The target is protein RnfH. Its binding site spans a set of strands and the loops beside them, and continues onto a helix rich in arginine and lysine.

Target sequence: MSAHLTVQVCYALPGEQTLIQLQLPPGVTLRQAIDASGVLTRHPEIDLTKHKTGVYGKLKPLDAVLADHDRVEIYRPLIVDPKLARQRRVEKSRQEGSVEGRKWLPKDSR

The starting design is a 77-residue minibinder: PRLTFKVRGPAEAISALPYGDGEEAEIEYDEKNDTYEMTVVIESDDLEDVDAEDIAEMIREQFGNPDGLEIEVTIEN

Folding the sequences together gives this model.
């Protein structure tokens, strides 16, 4: 009877990827694999109440049971805000000297 | 109005996901190539005067510009 699964835990920052491979018993959950990997100690900014988690791009709860060869992924928040993108374009135009003045009207819709 | 973006590449391409309401992310994994494709759709009434290239640059900065990262952004009004 096989005693262990091989699983991976992945967390990436800009310019740095942490990938840890573990052997763990059958029945292990995402949370247990994350804890056993030591990734939370290496990256104390990870907050499992806030960061989403998944396996091969599919979001999974922390109590989901892992299968052999699963890769657990911890995702950072991605900020995409049209107001911020608009502000960056206005600022970029000012720096490049092609300025029409500030005719941008802030209208924030969510 | 709709903002759609796709991020494709290795595991770093899915290192971040949008967390906001009204932002839906779908991720497909390609086992043969060990690559991911994330598609995010954001519906907003406030997409006037938004340039797709500015969105792409904002996204790329947050991923740290890893090798193999591909980003496509489309804005439909």
């Amino acid at each position: 009877m096989s005693a262990h699964l091989t699983v991976q835990v992945c967390y990436a920052l800009p310019g740095e990827q942490t990938l840890i491979q573990l052997q763990l018993p059958p029945g292990v959950t995402l949370r247990q694999a994350i804890d056993a990997s030591g990734v939370l100690t290496r990256h104390p900014e990870i907050d499992l109440t806030k960061h989403k988690t998944g396996v091969y791009g599919k979001l999974k709860p922390l109590d989901a049971v892992l299968a052999d060869h699963d890769r657990v992924e911890i995702y950072r928040p991605l900020i995409v805000d049209p107001k911020l993108a608009r502000q960056r374009r206005v600022e970029k135009s000012r720096q490049e000297g092609s300025v029409e003045g500030r005719k941008w009207l802030p209208k924030d819709s969510r | 109005p709709r903002l759609t973006f796709k991020v494709r590449g290795p595991a770093e391409a899915i290192s971040a996901l949008p967390y906001g309401d009204g932002e839906e992310a779908e991720i497909e994994y390609d086992e043969k190539n060990d690559t991911y494709e994330m598609t995010v759709v954001i519906e907003s009434d406030d997409l006037e005067d938004v340039d797709a290239e500015d969105i792409a640059e904002m996204i790329r900065e947050q991923f740290g510009n890893p090798d193999g990262l591909e980003i496509e952004v489309t804005i439909e009004n």

All structures here are models, and computation, not measurement, decides whether a substitution strengthens, weakens or maintains binding.

In the starting model, binder strand 2 pairs with the target's backbone at R76 and L78. Binder strands 3 and 4 face target Y56, G57, R71 and E73, while binder helix 2 and the loop before it meet the target helix. Substitutions always refer to the binder. Each mutant is built on, and compared with, the current lead, which is initially the starting design.

## Mutant 1

Y36W+L47M+I59L ranks far lower than the starting design. The mutant cannot be placed reliably on the target, so its contacts are unknown. Binder Y36, on strand 4, normally rests against target Y56 and G57 and hydrogen-bonds to R71 and E73. Tryptophan is bulkier and lacks the hydroxyl, making it a plausible culprit, though the changes near target P82 and V80 may also contribute.

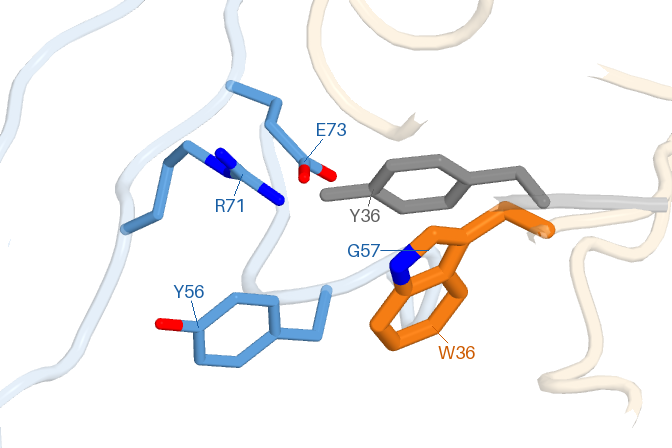
Y36W, overlaid on the earlier design's pose, with the old side chain gray, the new one orange and target Y56, G57, R71 and E73 blue. Dashes in these pictures mark polar contacts in a single prediction; the discussion ignores those that don't recur across predictions.

## Mutant 2

D46L+Q62I is expected to leave affinity about unchanged, and is not kept. In the binder loop, L46 trades aspartate's salt bridge with target R86 for nonpolar contact with P82. On helix 2, I62 stays against target L78 but cannot make glutamine's hydrogen bond to the I79 backbone. The gains and losses may roughly cancel.

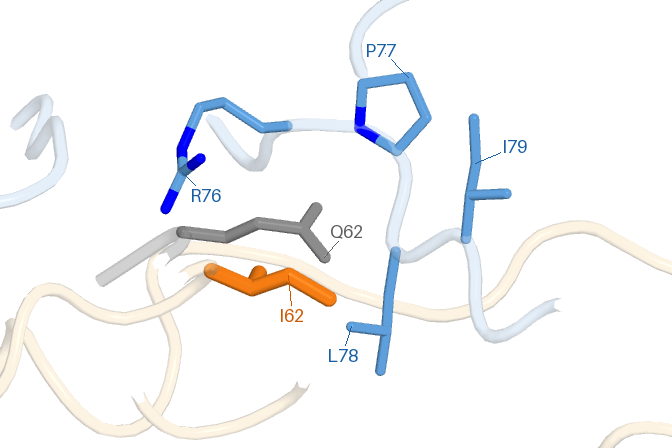
Q62I beside target R76, P77, L78 and I79.

## Mutant 3

S15A+P18Y is predicted to bind more tightly and becomes the current lead. On binder helix 1, A15 gives up serine's side-chain hydrogen bond to target R76 but keeps the backbone one. On strand 2, Y18 loses proline's backbone bond to target K52 and reaches across L78 to V80. Better coverage of that hydrophobic patch could explain the gain, although neither substitution is tested alone.

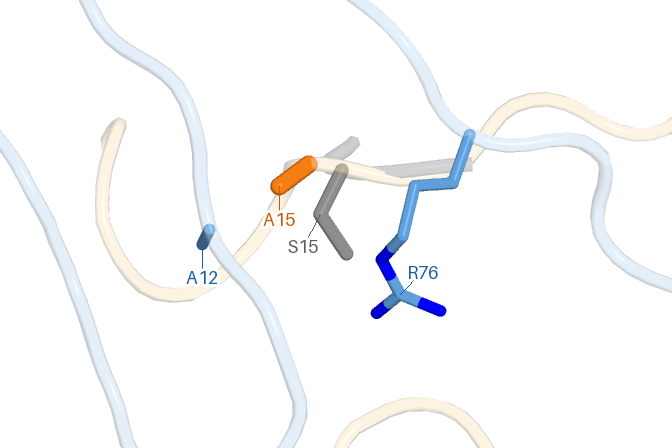
S15A with target A12 and R76.

## Mutant 4

E12L+D46E is expected to hurt. Binder E12, on helix 1, touches only target Q17, whereas leucine settles against C10, L19 and R71, a seemingly good fit. In the loop, E46 keeps its contact with target P82 but brings its negative charge close to D81. That repulsion, or a shift in how helix 1 meets target R76, may be the cost.

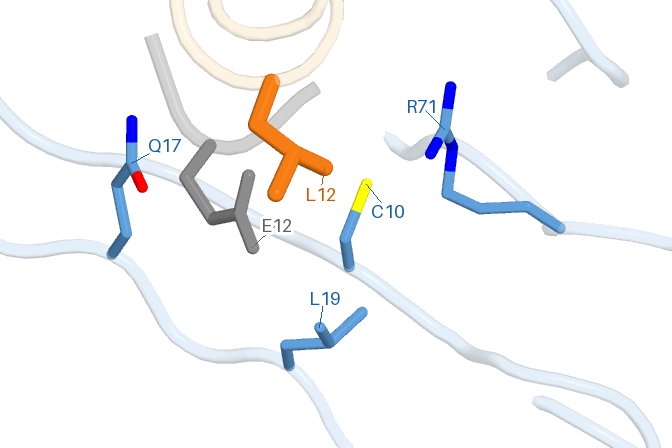
E12L among target C10, Q17, L19 and R71.

## Mutant 5

A11D+I27G+Y29I is predicted to bind much more weakly. Binder D11 gains a salt bridge with target R71 but also approaches the like-charged E73. On strand 3, G27 has no side chain to cover target G57, and I29 only grazes Y56, where tyrosine made firm contact. Stripping this face probably outweighs the new ion pair, and glycine may also loosen the strand.

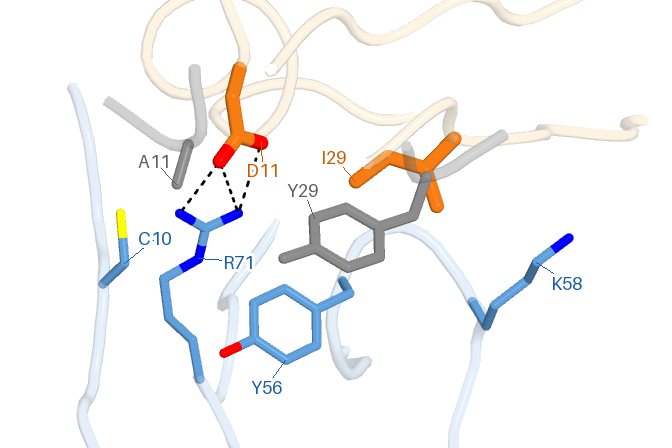
A11D and Y29I with target C10, Y56, K58 and R71.

## Mutant 6

D34E+F63W is expected to reduce affinity sharply. On binder strand 4, the longer E34 loses aspartate's salt bridge with target R71, so keeping the charge does not keep the interaction. W63, on helix 2, still meets target L78, but binder L17 loses its backbone pairing with target R76. The larger ring may be crowding the paired strands.

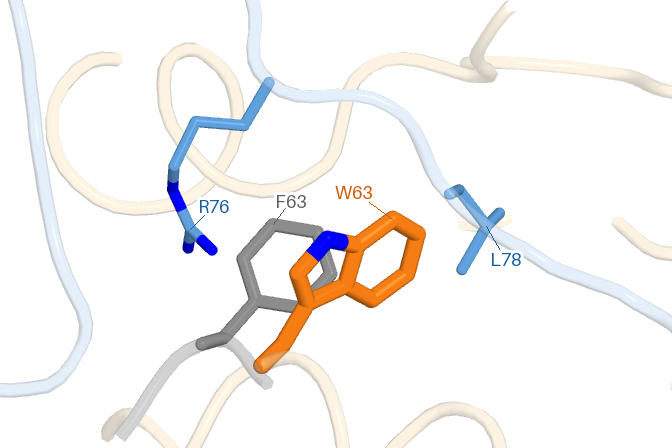
F63W next to target R76 and L78.

## Mutant 7

With L47V+D54N, the design ranks lower. Valine preserves the binder loop's contact with target P82. On helix 2, neutral N54 forfeits the salt bridge with target R89, instead touching R88 and hydrogen-bonding to the A85 backbone. Losing an acid opposite so basic a helix is a likely cost, though contacts around binder helix 1 shift too.

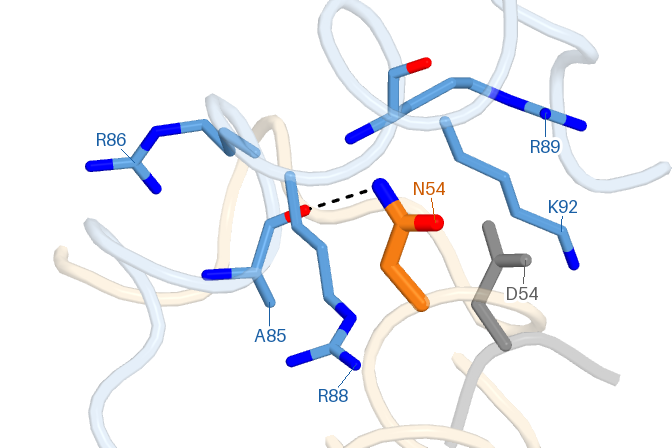
D54N facing target A85, R86, R88, R89 and K92.

## Mutant 8

M58F+E61K, both on binder helix 2, is predicted to bind more weakly. Flexible methionine fits against target L84, A85 and R88, while the rigid phenylalanine reaches only L84. Reversing the charge at binder position 61 removes the salt bridge with target R88, and the one from binder D54 to target R89 disappears as well. Both shape and charge seem less well matched.

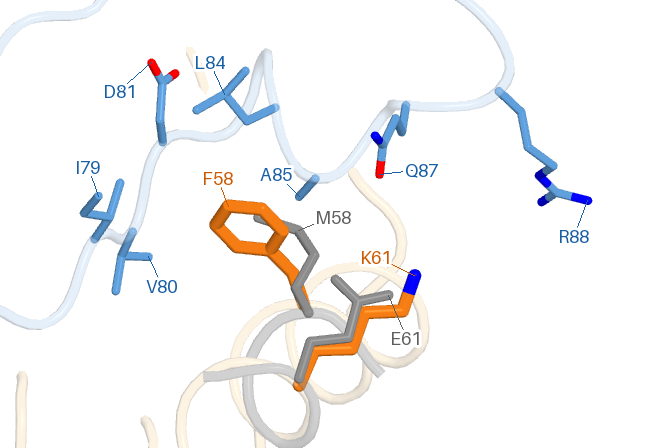
M58F and E61K near target V80, L84, A85 and R88.

## Mutant 9

E12L+Y29H+M58L is expected to enhance affinity, and all three substitutions enter the current lead. Binder L12 again lies against target C10, L19 and R71. H29 keeps an aromatic ring on target Y56, and L58 holds L84 and R88 while letting go of A85. The added contact at position 12 is the most visible gain, but E12L also appears in the lower-ranking mutant 4, so its partners matter.

The binder's strand pairing also slips by one residue. Y18 now makes the backbone bonds to target R76 and L78, with its ring against L59 and Y75, and binder Y19 moves over target L78 and V80.

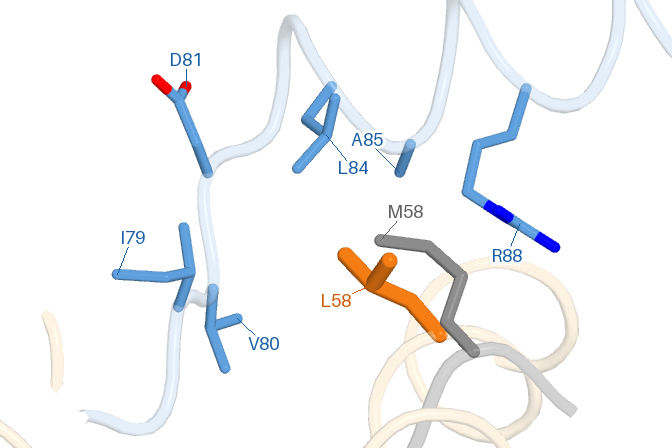
M58L with target V80, L84, A85 and R88.

## Mutant 10

L17A+D46E ranks below the new lead. On binder strand 2, L17 lies against target R76 and L78, and the shorter alanine reaches only L78. In this lead, binder D46 forms a salt bridge with target R86, which E46 exchanges for contact with P82. Either loss could account for the drop.

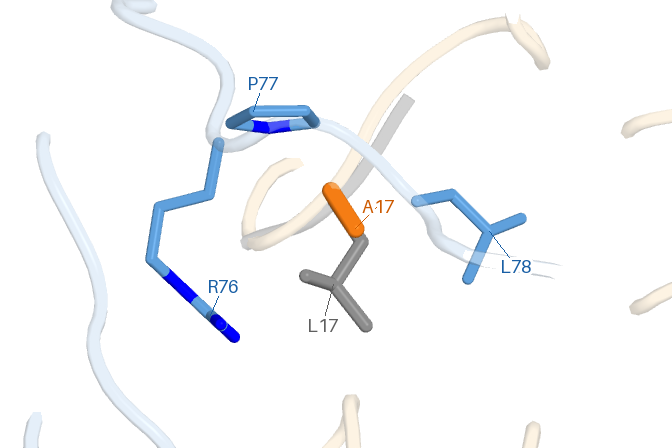
L17A beside target R76, P77 and L78.

## Mutant 11

L12K+Y18K+Y36E is expected to hurt badly. Binder K12 abandons target C10 and L19 and puts a positive charge beside R71. K18 keeps the strand pairing but loses target L59. E36 gives up tyrosine's ring contacts and hydrogen bonds, and sits near the acidic target E73. Lost nonpolar contact and like-charge repulsion probably compound each other.

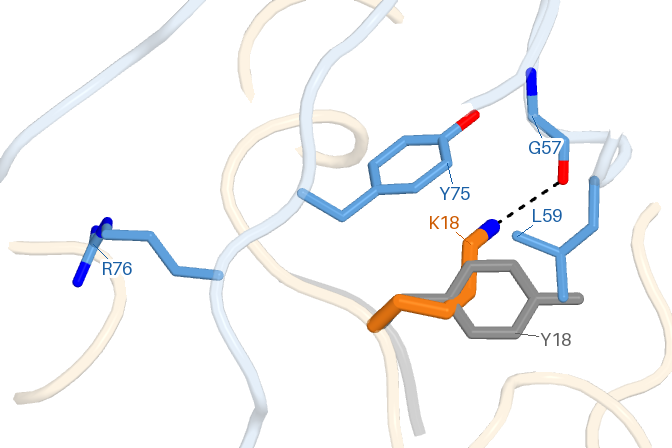
Y18K with target G57, L59, Y75 and R76.

## Mutant 12

F5L+L17A+D46E is expected to reduce affinity. The changes at binder positions 17 and 46 play out as in mutant 10. In addition, L5 on strand 1 hardly reaches target L78 and V80, which phenylalanine covers. The hydrophobic patch looks less well buried, but the other two substitutions already rank lower without F5L, so its own cost is unclear.

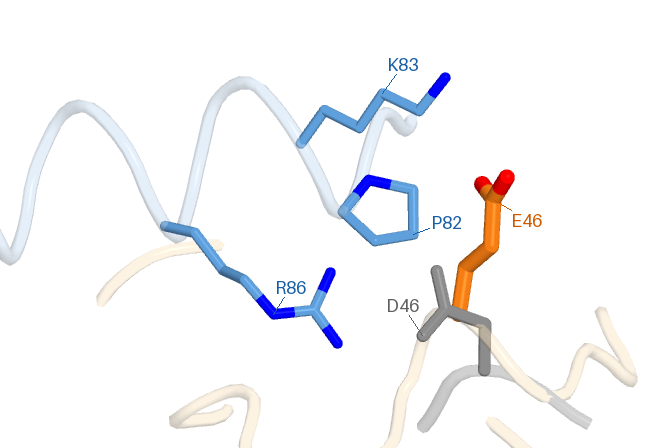
D46E near target P82, K83 and R86.

## Mutant 13

The A16G+D46E mutant is predicted to bind more weakly. Binder G16, on helix 1, keeps alanine's backbone hydrogen bond to target R76, while E46 again lacks the R86 salt bridge. Glycine may make the segment leading into strand 2 more flexible and costlier to order, an effect that contacts would not show.

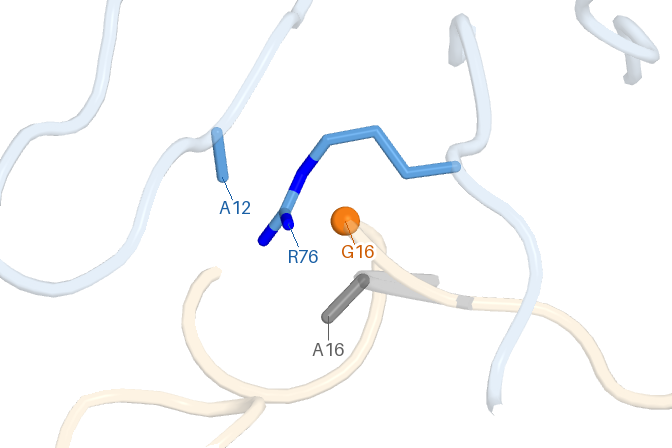
A16G with target A12 and R76.

## Mutant 14

L17A+G20P+I27V ranks lower. Binder A17 loses leucine's side-chain contacts with target R76 and L78, and takes over the backbone bond to R76 from binder A16. P20, like the loop glycine it replaces, only skims the target, and V27 preserves the contacts with target G57 and K58. Disturbance around strand 2 is the most apparent explanation.

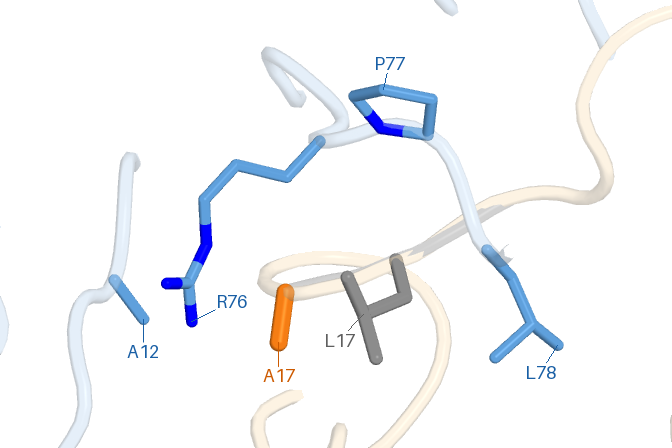
L17A with target A12, R76, P77 and L78.

## Mutant 15

For Y19S+E57R, a large loss of affinity is expected. Binder S19 is too small to cover target L78 and V80 as tyrosine does. On helix 2, R57 breaks glutamate's salt bridge with target K92 and adds positive charge opposite a basic surface. The two effects cannot be separated here.

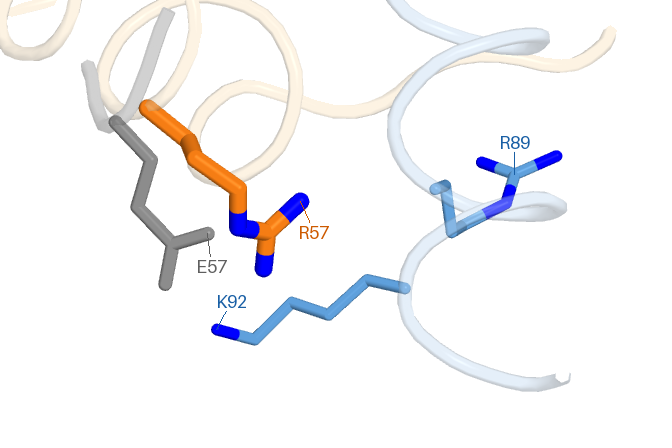
E57R facing target R89 and K92.

## Mutant 16

A16G+I27V ranks far lower. The contacts do not explain this: binder G16 still bonds to target R76, and V27 still meets target G57 and K58. Each substitution trims a single methyl group, so looser packing within the binder or a floppier helix 1 is possible.

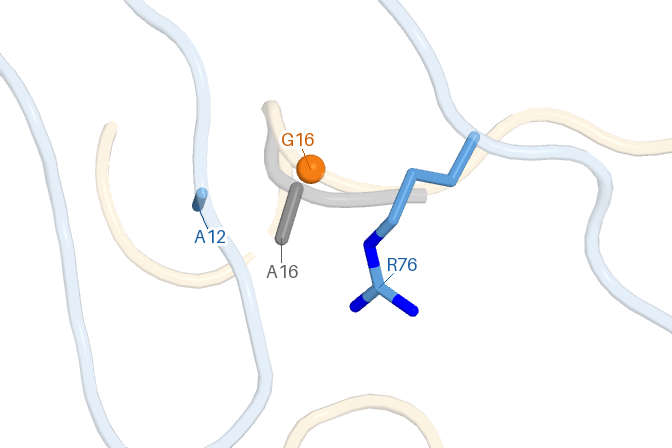
A16G alongside target A12 and R76.

## Mutant 17

L17A+E48R is expected to hurt. Binder A17 has only glancing contact with target Y75 and R76, and leaves L78. In the loop, R48 keeps the backbone hydrogen bond to target R86, though its charge is a poor match for that helix. L17A has now ranked lower with several different partners, which suggests that leucine's bulk matters.

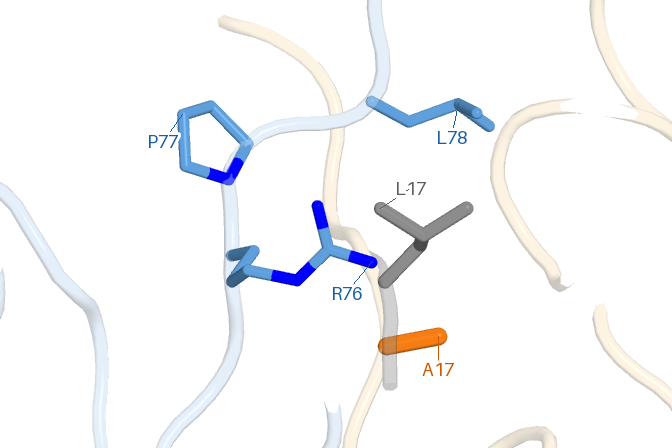
L17A next to target R76, P77 and L78.

## Mutant 18

Y18V+D34Q is predicted to bind far more weakly. Binder V18 maintains the strand pairing and touches target Y75 but falls short of L59. Neutral Q34 cannot form aspartate's salt bridge with target R71. These losses echo mutants 11 and 6, pointing to a long aromatic side chain at binder position 18 and a short acid at 34.

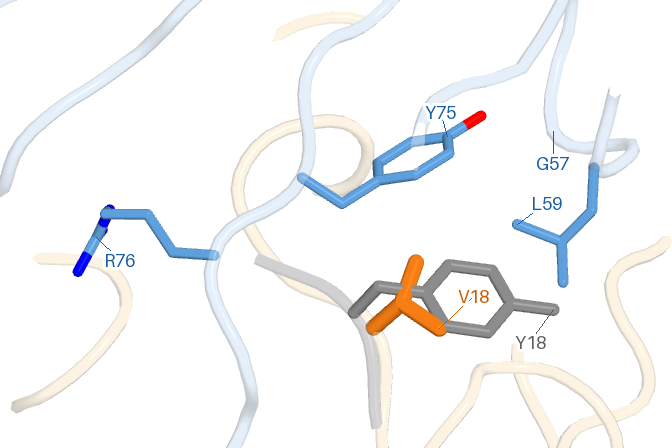
Y18V with target G57, L59, Y75 and R76.

## Mutant 19

Y19P+D46E is expected to help and becomes the current lead. Binder P19 gives up tyrosine's contacts with target L78 and V80, but its backbone and that of G20 now hydrogen-bond to target K52, which binder Y18 also touches. Proline may hold the end of strand 2 in a suitable shape, as serine in mutant 15 would not.

Binder E46 touches target P82 and swaps the R86 salt bridge for one with K83, a pairing absent from the earlier D46E mutants. Those all rank lower, so the gain probably depends on Y19P or on the combination.

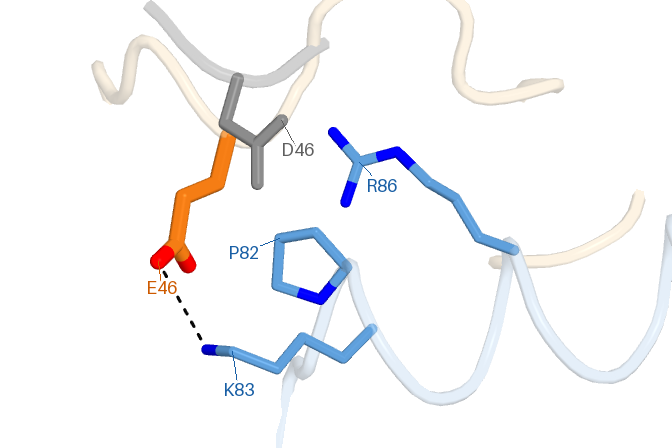
D46E with target P82, K83 and R86.

## The resulting design

Mutant 19 is the best design overall. It carries E12L+S15A+P18Y+Y19P+Y29H+D46E+M58L, ranks far higher than the starting design, and has a confidently modelled interface.

Final sequence: PRLTFKVRGPALAIAALYPGDGEEAEIEHDEKNDTYEMTVVIESDELEDVDAEDIAELIREQFGNPDGLEIEVTIEN

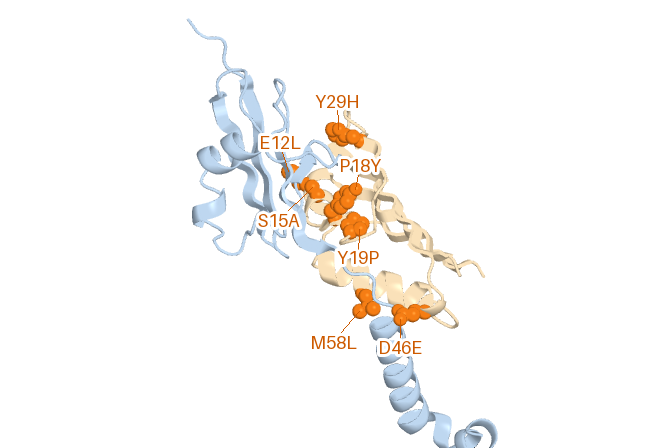
The final complex, with the target pale blue, the binder pale orange and the side chains that differ from the start as orange spheres.

## What RnfH wants from a binder

Because every mutant combines substitutions, preferences at single positions are inferences. At the center, the predictions favor a binder strand paired with the backbone of target R76 and L78. They favor alanine at binder position 16, leucine at 17, tyrosine at 18 to reach target L59 and Y75, and proline at 19 near target K52. Binder F5, I42 and I55 give nonpolar cover to target V80.

On one flank, the predictions favor binder L12 against target C10 and L19, I27 over target G57, and an aromatic ring at position 29 against target Y56. Binder D34 pairs with target R71, and binder Y36 supplies both a ring and hydrogen bonds to target R71 and E73.

On the other flank, the basic target helix is best matched by acids at binder positions 54, 57 and 61, facing target R88, R89 and K92, with a flexible aliphatic residue at 58. The best choice at binder position 46 depends on the rest of the design.

The predictions argue against positive charge facing that helix or target R71, and against added acids beside target E73. They also disfavor glycine at binder positions 16 and 27, smaller side chains at 17 and 18, and tryptophan at 36 or 63. Even conservative swaps such as D34E and I27V appear only in lower-ranking mutants, so side-chain length deserves as much care as chemistry.